# Fitting a helical minibinder to YtxJ

A tryptophan stands out from one helix of the target, beside valine, leucine and alanine side chains that form a nonpolar patch with a polar rim. The target is the bacillithiol system redox-active protein YtxJ from an Acidobacteriaceae bacterium.

Target sequence: MFRWGRTEAQNVPELTTVQDYEALLSRDLAIVFKHSPACVGSWLAHATVSQFLKSQPETAVYLVCVRRHRDLSRHIADHTGVQHASPQVLVFRKGQVVKTASHDQITPELLASVRESV

Starting minibinder, 91 residues: SEEERERERREREGERYLKKIMKKAKKRLKRYARKKGISFEKVLKAVEEHFKVLKQFYVDHPELMNPNSPEAREFVKLINKMIDKKLKKLN

Backbone model:
Amino acid sequence: MFRWGRTEAQNVPELTTVQDYEALLSRDLAIVFKHSPACVGSWLAHATVSQFLKSQPETAVYLVCVRRHRDLSRHIADHTGVQHASPQVLVFRKGQVVKTASHDQITPELLASVRESV
Amino acid sequence: SEEERERERREREGERYLKKIMKKAKKRLKRYARKKGISFEKVLKAVEEHFKVLKQFYVDHPELMNPNSPEAREFVKLINKMIDKKLKKLN
Repeated sequence: MFRWGRTEAQNVPELTTVQDYEALLSRDLAIVFKHSPACVGSWLAHATVSQFLKSQPETAVYLVCVRRHRDLSRHIADHTGVQHASPQVLVFRKGQVVKTASHDQITPELLASVRESV
Repeated sequence: SEEERERERREREGERYLKKIMKKAKKRLKRYARKKGISFEKVLKAVEEHFKVLKQFYVDHPELMNPNSPEAREFVKLINKMIDKKLKKLN
């Protein structure tokens, strides 16, 4: 039986600089989550990403606040050629975008699928 | 402190509201399972991660988890749409 009680928040760590973004691209698997704190749909996406990270804590998952770090958000769109959206998830394998999802496409099923190999 | 006591009161209210939302959602899923002739266990399994996401919202924003919060109402509406899409694929 589950007990209802307070649990500590699981935060998605934040990317704030282009250097940290570029360092992330050397990973075998990395997920960048663009978040807009003014939007409830983005809070849903954030909760979805947070729950995924809780279940898969070894996965490199990072958040970009699109309002606080607009230059980084634009850099990612320019670098990847993926049109900006928020909320948006970009999945990288060795620096190449292999999967994207925006808005209501950011689902638990989508995130579970990112660990599947070709 | 009085600030800490008020925070704890809001969190207890949020827990009660979350439990109410989850109980209502399970009731709807039971009716759906019966209508479609699918086992309730299979329906619950199909959306268990969505319930974890709802709980994660409470963890992230306990102060918003009450019936008077437009943000909480919109969040519940959005996750219900996500659940509905998942259930359509189950058939």

Every structure and outcome here is computed rather than measured. Each step modifies the best design so far and is compared with it, and replacements carry forward only where stated. Residues belong to the binder unless marked as the target's.

## Step 1

Problem: On helix 1, Glu15 has no stable target contact and Lys19 grazes target Trp4; on helix 2, Glu49 rests on target Pro108. What does p.Glu15Asp/p.Lys19Asn/p.Glu49Tyr do?

Solution: The variant is predicted to bind far worse. It cannot be placed reliably on the target, and no single replacement can be blamed.

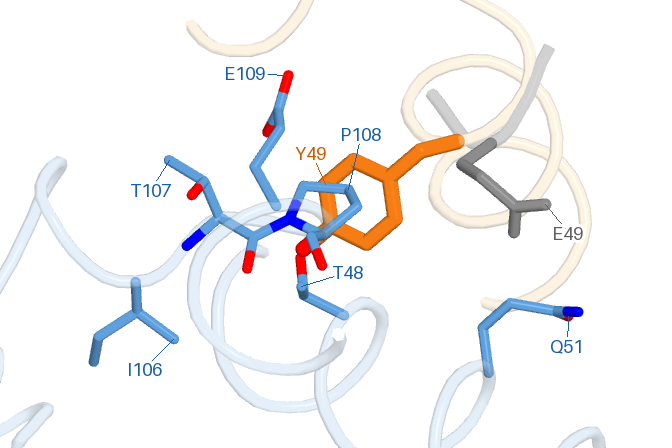
p.Glu49Tyr overlaid on the earlier pose near target Pro108, with the old side chain gray, the new one orange and target residues blue. Dashes in these pictures mark polar contacts in a single prediction; the description keeps to bonds found in a majority of the models.

## Step 2

Problem: Glu71 on helix 3 lies against target Val40. How does p.Glu71Ile fare?

Solution: It is far inferior by the score, with no dependable binding position. Although isoleucine seems a natural partner for valine, this spot may need a polar side chain.

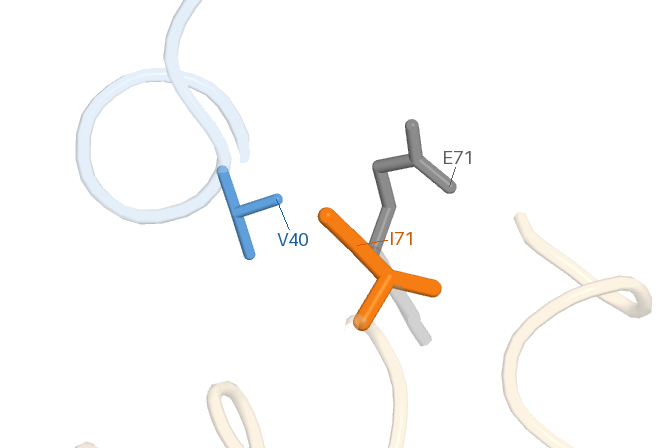
p.Glu71Ile beside target Val40.

## Step 3

Problem: Lys19 grazes target Trp4, while on helix 2 Lys52 meets target Gln51 and Val59 brushes target Thr7 and Glu8. What follows from p.Lys19Phe/p.Lys52Asp/p.Val59Gln?

Solution: Expected affinity falls sharply, and placement becomes uncertain. Shortening residue 52 and reversing its charge may contribute.

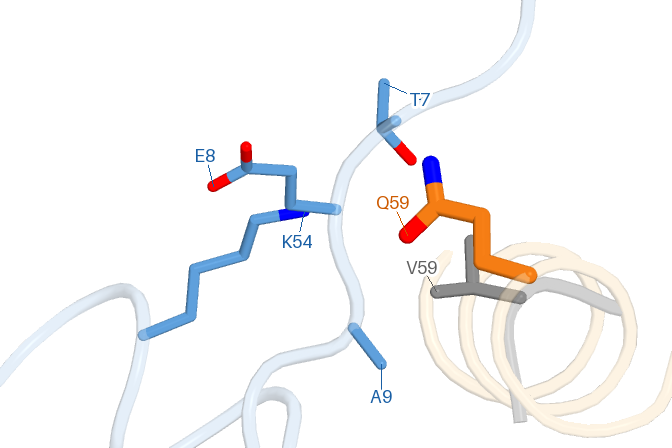
p.Val59Gln overlaid on the earlier pose near target Thr7 and Glu8.

## Step 4

Problem: Ala25 on helix 1 and loop residue Pro67 lack stable target contacts, while Glu49 touches target Pro108. What does p.Ala25Leu/p.Glu49Ser/p.Pro67Glu do?

Solution: The modelled interface improves, and all three replacements carry forward. Ser49 still touches target Pro108, Leu25 and Glu67 make no lasting contact, and Leu18 leaves target Trp4. A small, neutral serine may suit the proline better, but indirect effects of the other two are also possible.

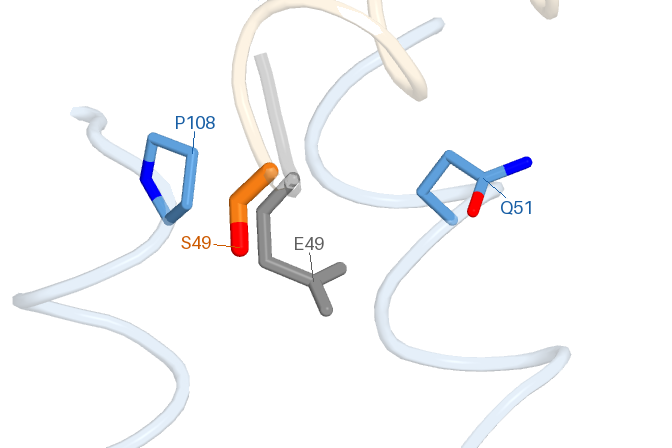
p.Glu49Ser beside target Gln51 and Pro108.

## Step 5

Problem: Ser49 touches target Pro108, Val59 now meets target Glu8, and Lys85 on helix 3 forms a salt bridge with target Asp104. How does p.Ser49Ala/p.Val59Ile/p.Lys85Leu compare?

Solution: The modelled interface deteriorates greatly. Ala49 keeps its contact, but Ile59 only skims target Trp4 and Gly5, and Leu85 scarcely reaches target Asp104. The binder shifts, losing contacts with target Val40 and Trp43, perhaps because leucine cannot maintain the salt bridge.

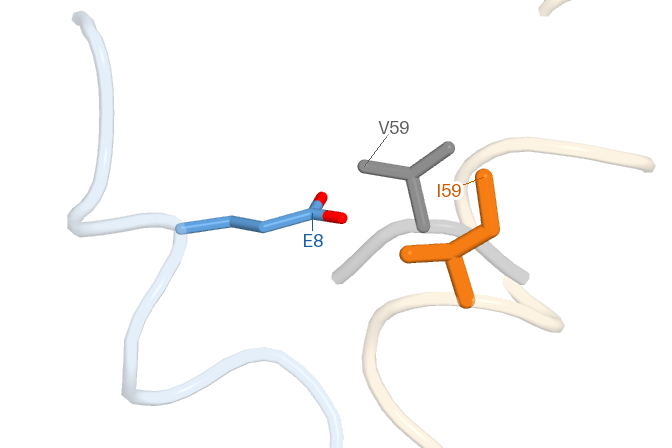
p.Val59Ile beside target Glu8.

## Step 6

Problem: Lys85 pairs with target Asp104. What does p.Lys85Asn do alone?

Solution: It is expected to reduce affinity greatly, and no reliable pose emerges. As step 5 suggests, this position probably needs lysine's reach and positive charge.

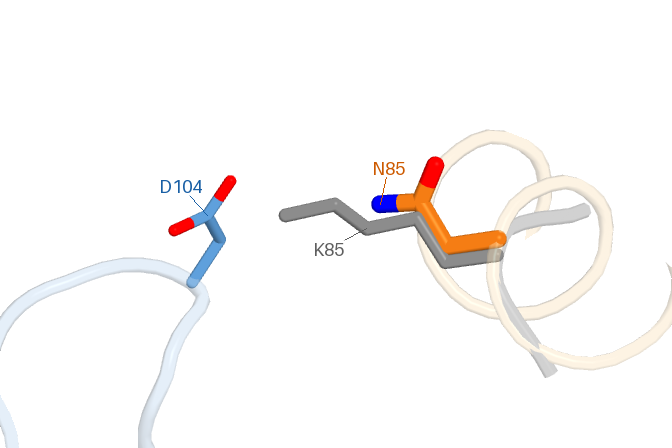
p.Lys85Asn overlaid on the earlier pose near target Asp104.

## Step 7

Problem: Gln56 on helix 2 touches target Ala47, Ser50 and Gln51, and hydrogen-bonds to target Gln51 and Lys54. Leu78 on helix 3 covers target Val40 and Leu44. What comes of p.Gln56Met/p.Leu78Asn?

Solution: Predicted binding is far worse, with no settled placement. Either could be responsible: methionine lacks the hydrogen-bonding amide, and asparagine brings one to a nonpolar patch.

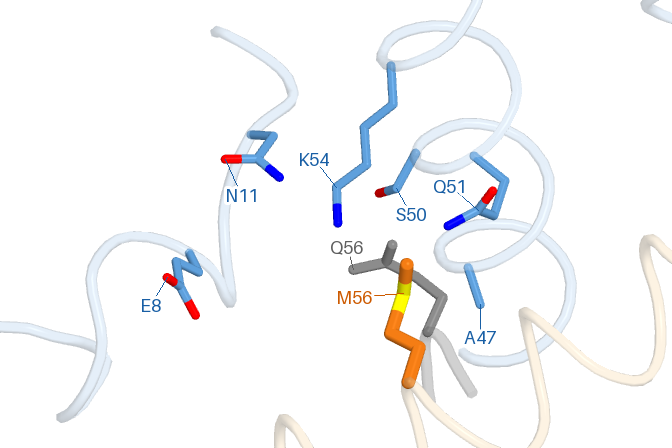
p.Gln56Met overlaid on the earlier pose near target Gln51 and Lys54.

## Step 8

Problem: Ser49 meets target Pro108, Lys52 meets target Gln51, and Met82 on helix 3 spans target Leu44 and Thr107. How does p.Ser49Tyr/p.Lys52Gly/p.Met82Asn fare?

Solution: By the score, it is far inferior. Tyr49 adds a hydrogen bond to target Thr48 and the Gly52 backbone bonds to target Gln51, but Asn82 hardly reaches target Leu44. The binder moves, gaining contacts with target Trp4 and Trp43 while losing others with target Val40, Thr48 and Lys54. The new bonds apparently cannot offset the displacement.

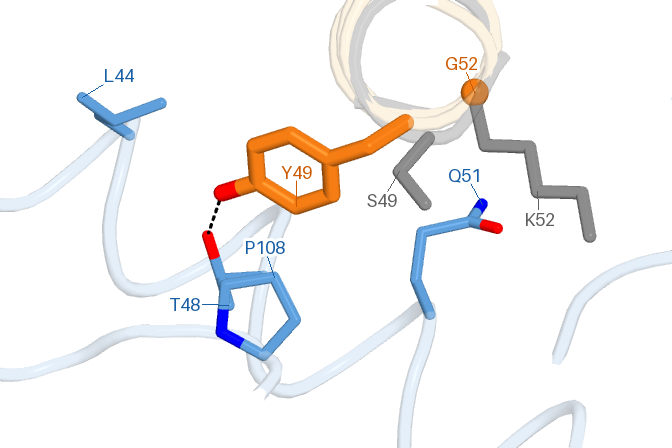
p.Ser49Tyr/p.Lys52Gly near target Thr48, Gln51 and Pro108, with the old binder overlaid on the new pose.

## Step 9

Problem: Glu71 now touches both target Val40 and Trp43. What does p.Glu71Met do?

Solution: The modelled interface deteriorates sharply. Met71 holds only target Trp43, and Phe75 also loses target Val40. Together with step 2, this suggests that glutamate's charged tip helps position helix 3.

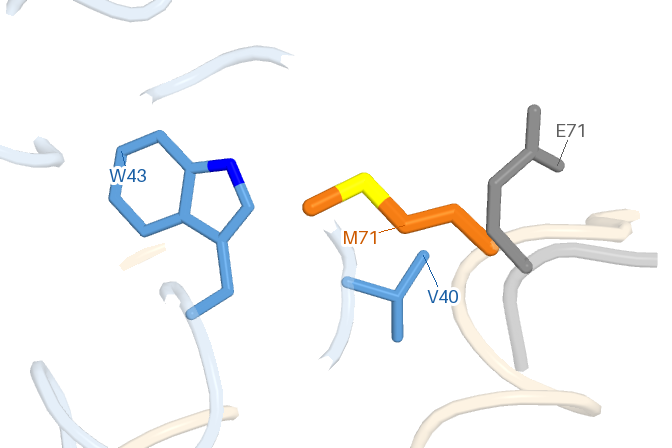
p.Glu71Met beside target Val40 and Trp43.

## Step 10

Problem: Ser49 touches target Pro108, Lys52 touches target Gln51, and Ile79 on helix 3 grazes target Leu44. What follows from p.Ser49Arg/p.Lys52Met/p.Ile79Leu?

Solution: The variant is predicted to bind much worse and has no trustworthy pose. Crowding at 49 or lost charge at 52 could explain this.

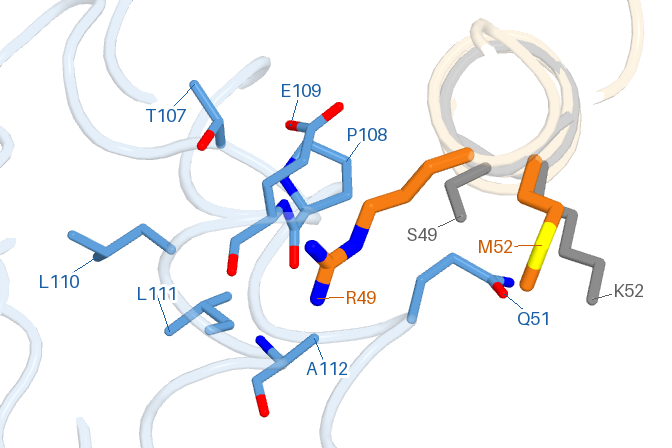
p.Ser49Arg/p.Lys52Met overlaid on the earlier pose near target Gln51 and Pro108.

## Step 11

Problem: Met82 lies against target Leu44 and Thr107. How does p.Met82Gln compare?

Solution: It is expected to enhance affinity and is kept. Gln82 retains target Thr107 and hydrogen-bonds to the backbone of target Ile106. Similar in length to methionine, glutamine probably satisfies an exposed backbone group in this loop.

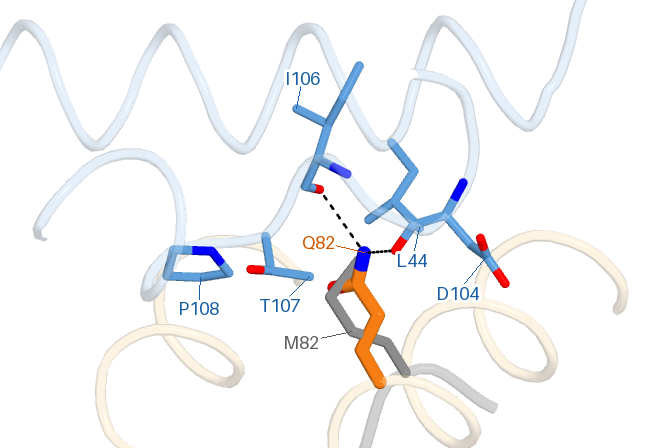
p.Met82Gln beside target Leu44, Ile106 and Thr107.

## Step 12

Problem: Gln82 bonds to target Ile106 and touches target Thr107. What does p.Gln82Asn do?

Solution: Predicted binding is far worse, and the pose is uncertain. The same amide, one carbon shorter, probably cannot reach the target backbone.

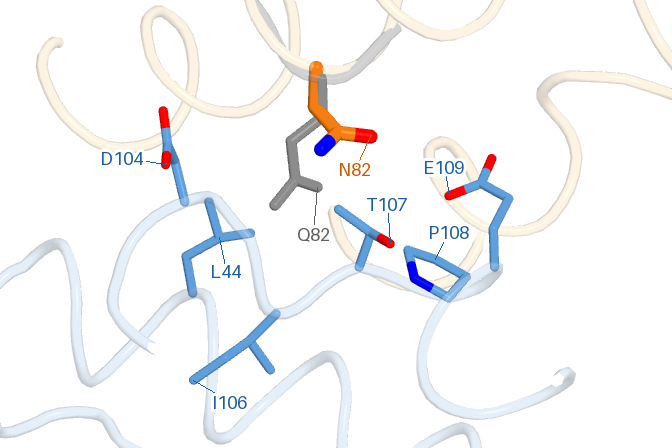
p.Gln82Asn overlaid on the earlier pose near target Ile106 and Thr107.

## Step 13

Problem: Gln56 touches target Ala47 and Ser50 and bonds to target Lys54. Val59 now has no stable partner, and Gln82 engages target Ile106 and Thr107. What comes of p.Gln56Tyr/p.Val59Ile/p.Gln82Thr?

Solution: The combination is far inferior by the score and cannot be placed reliably. Threonine may be too short at 82, or tyrosine too bulky at 56.

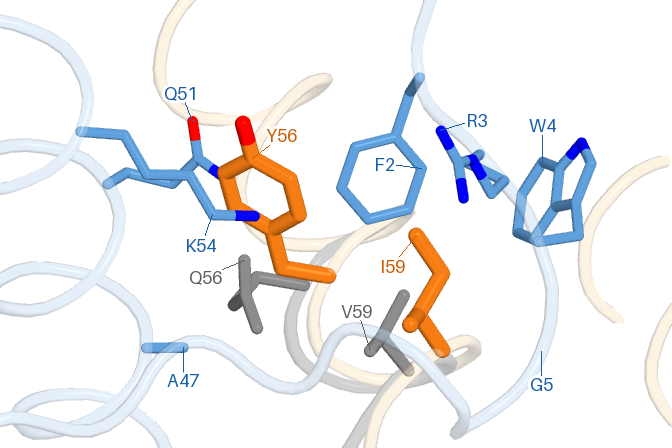
p.Gln56Tyr/p.Val59Ile overlaid on the earlier pose near target Trp4, Ala47 and Lys54.

## Step 14

Problem: Gln82 hydrogen-bonds to the backbone of target Ile106. How does the similarly shaped p.Gln82Glu fare?

Solution: Expected affinity drops steeply, with no dependable pose. Glutamate cannot donate a hydrogen bond and brings negative charge near target Asp104, so length alone seems insufficient.

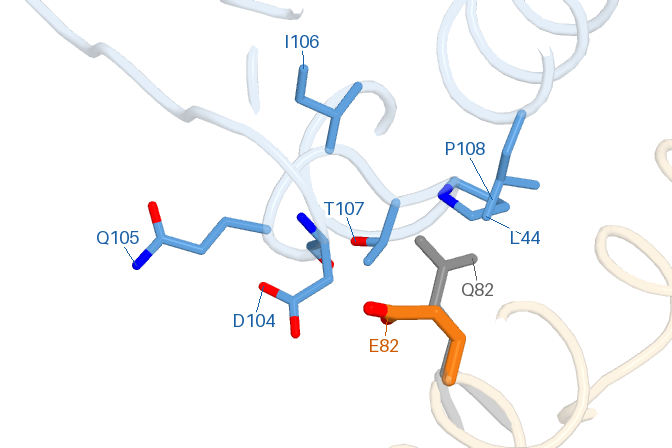
p.Gln82Glu overlaid on the earlier pose near target Asp104 and Ile106.

## Step 15

Problem: Lys52 rests against target Gln51. What does p.Lys52Arg do?

Solution: The modelled interface deteriorates greatly. Arg52 keeps both charge and contact, while Gln56 loses its bond to target Lys54. So modest a change does not readily explain the size of the effect.

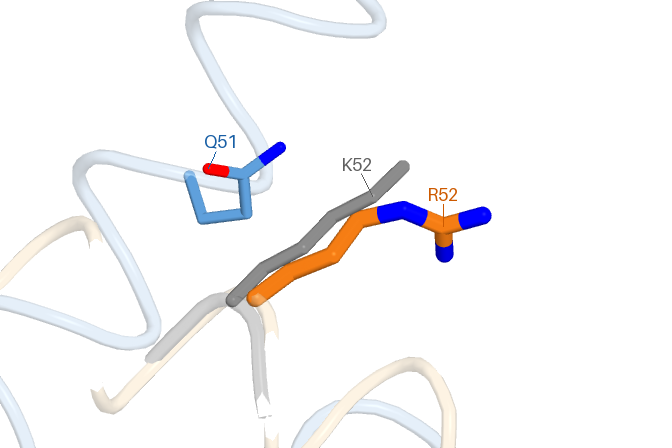
p.Lys52Arg beside target Gln51.

## Step 16

Problem: Ala46 on helix 2 just brushes target Glu109. How does p.Ala46Ile compare?

Solution: It is predicted to bind far worse, with no clear placement. The larger, branched side chain may disturb the binder's own helix packing.

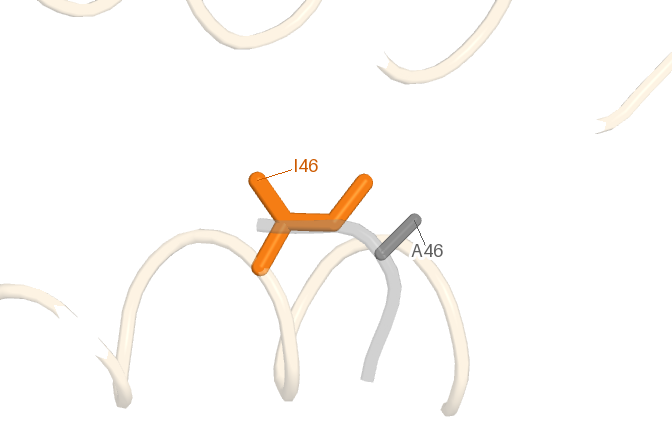
p.Ala46Ile overlaid on the earlier pose, with no target residue close enough to draw.

## Step 17

Problem: Loop residue Glu63 has no stable target contact. What follows from p.Glu63Asp?

Solution: Predicted binding is essentially unchanged, and Glu63 stays. Asp63 also lacks a steady partner, so the shortening probably matters little.

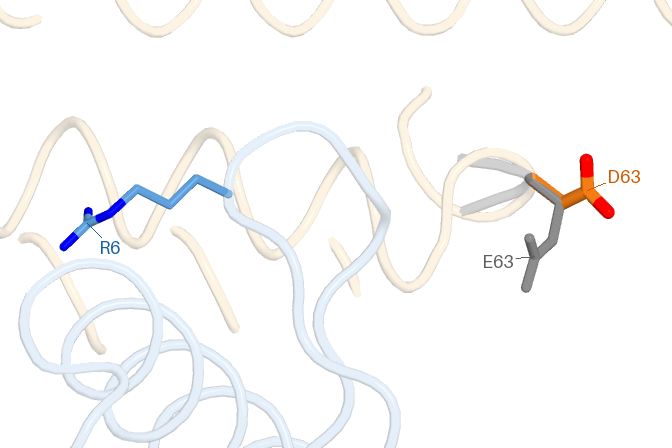
p.Glu63Asp near target Arg6.

## Step 18

Problem: Loop residue Leu64 touches target Trp43, and Lys86 on helix 3 lies against target Glu109 in a salt bridge. What does p.Leu64Val/p.Lys86His do?

Solution: The pair is superior by the score and carries forward. Val64 and His86 keep the same partners, although the salt bridge disappears. Shorter side chains may fit more snugly, but the contacts do not explain the gain, and neither replacement can be credited alone.

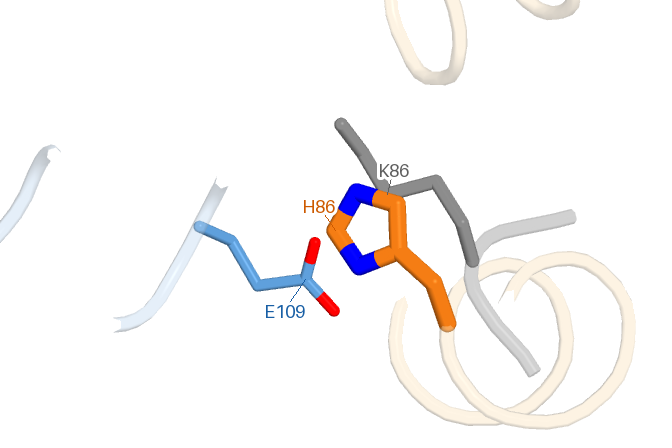
p.Lys86His beside target Glu109.

## Step 19

Problem: His50 on helix 2 touches target Pro108 and hydrogen-bonds to target Glu109. Gln56 meets target Ala47 and Ser50, and His86 meets target Glu109. How does p.His50Ala/p.Gln56Lys/p.His86Lys fare?

Solution: It is expected to reduce affinity greatly and yields no reliable pose. Lys86 is tolerated earlier, so likelier causes are the lost His50 contacts or repulsion between Lys56 and target Lys54.

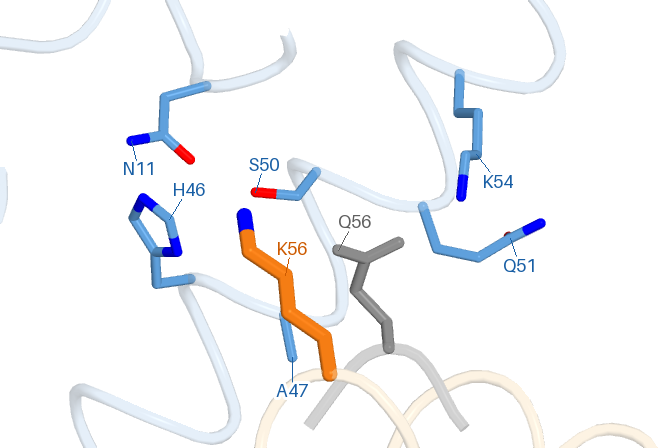
p.Gln56Lys overlaid on the earlier pose near target Ala47, Ser50 and Lys54.

## What the target wants

The best design overall comes from step 18 and carries p.Ala25Leu/p.Glu49Ser/p.Leu64Val/p.Pro67Glu/p.Met82Gln/p.Lys86His. It is predicted to bind far better than the start, with a confidently modelled interface.

Final sequence: SEEERERERREREGERYLKKIMKKLKKRLKRYARKKGISFEKVLKAVESHFKVLKQFYVDHPEVMNENSPEAREFVKLINKQIDKHLKKLN

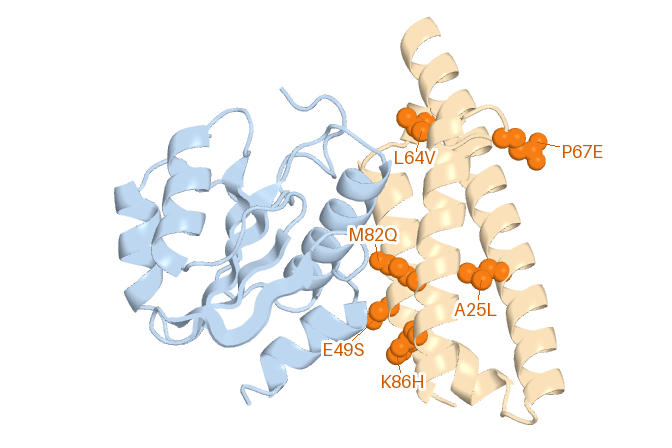
The final complex, with the target pale blue, the binder pale orange and side chains that differ from the start as orange spheres.

The predictions favor a largely nonpolar center: Phe75 and Leu78 over target Val40 and Leu44, Val53 on target Ala47 and Thr48, and Phe57, His61 and Val64 around target Trp43. At its edge, they prefer Glu71 to isoleucine or methionine.

Along the rim, they favor polar side chains of the right reach. Position 82 does best with a long, neutral hydrogen-bond donor: the final Gln82 bonds to the backbones of target Asp104 and Ile106. Lysine is preferred at 85, although its salt bridge is absent from the final contacts. Ser49, His50 and His86 cover target Pro108 and Glu109, while Lys52 and Gln56 line the target helix around Ser50 and Gln51.

The predictions argue against shortening residue 82 or making it acidic, and against isoleucine at 46 or arginine at 52. Bulk at 49 and polarity at 78 also look unfavorable, though that evidence comes only from combined replacements.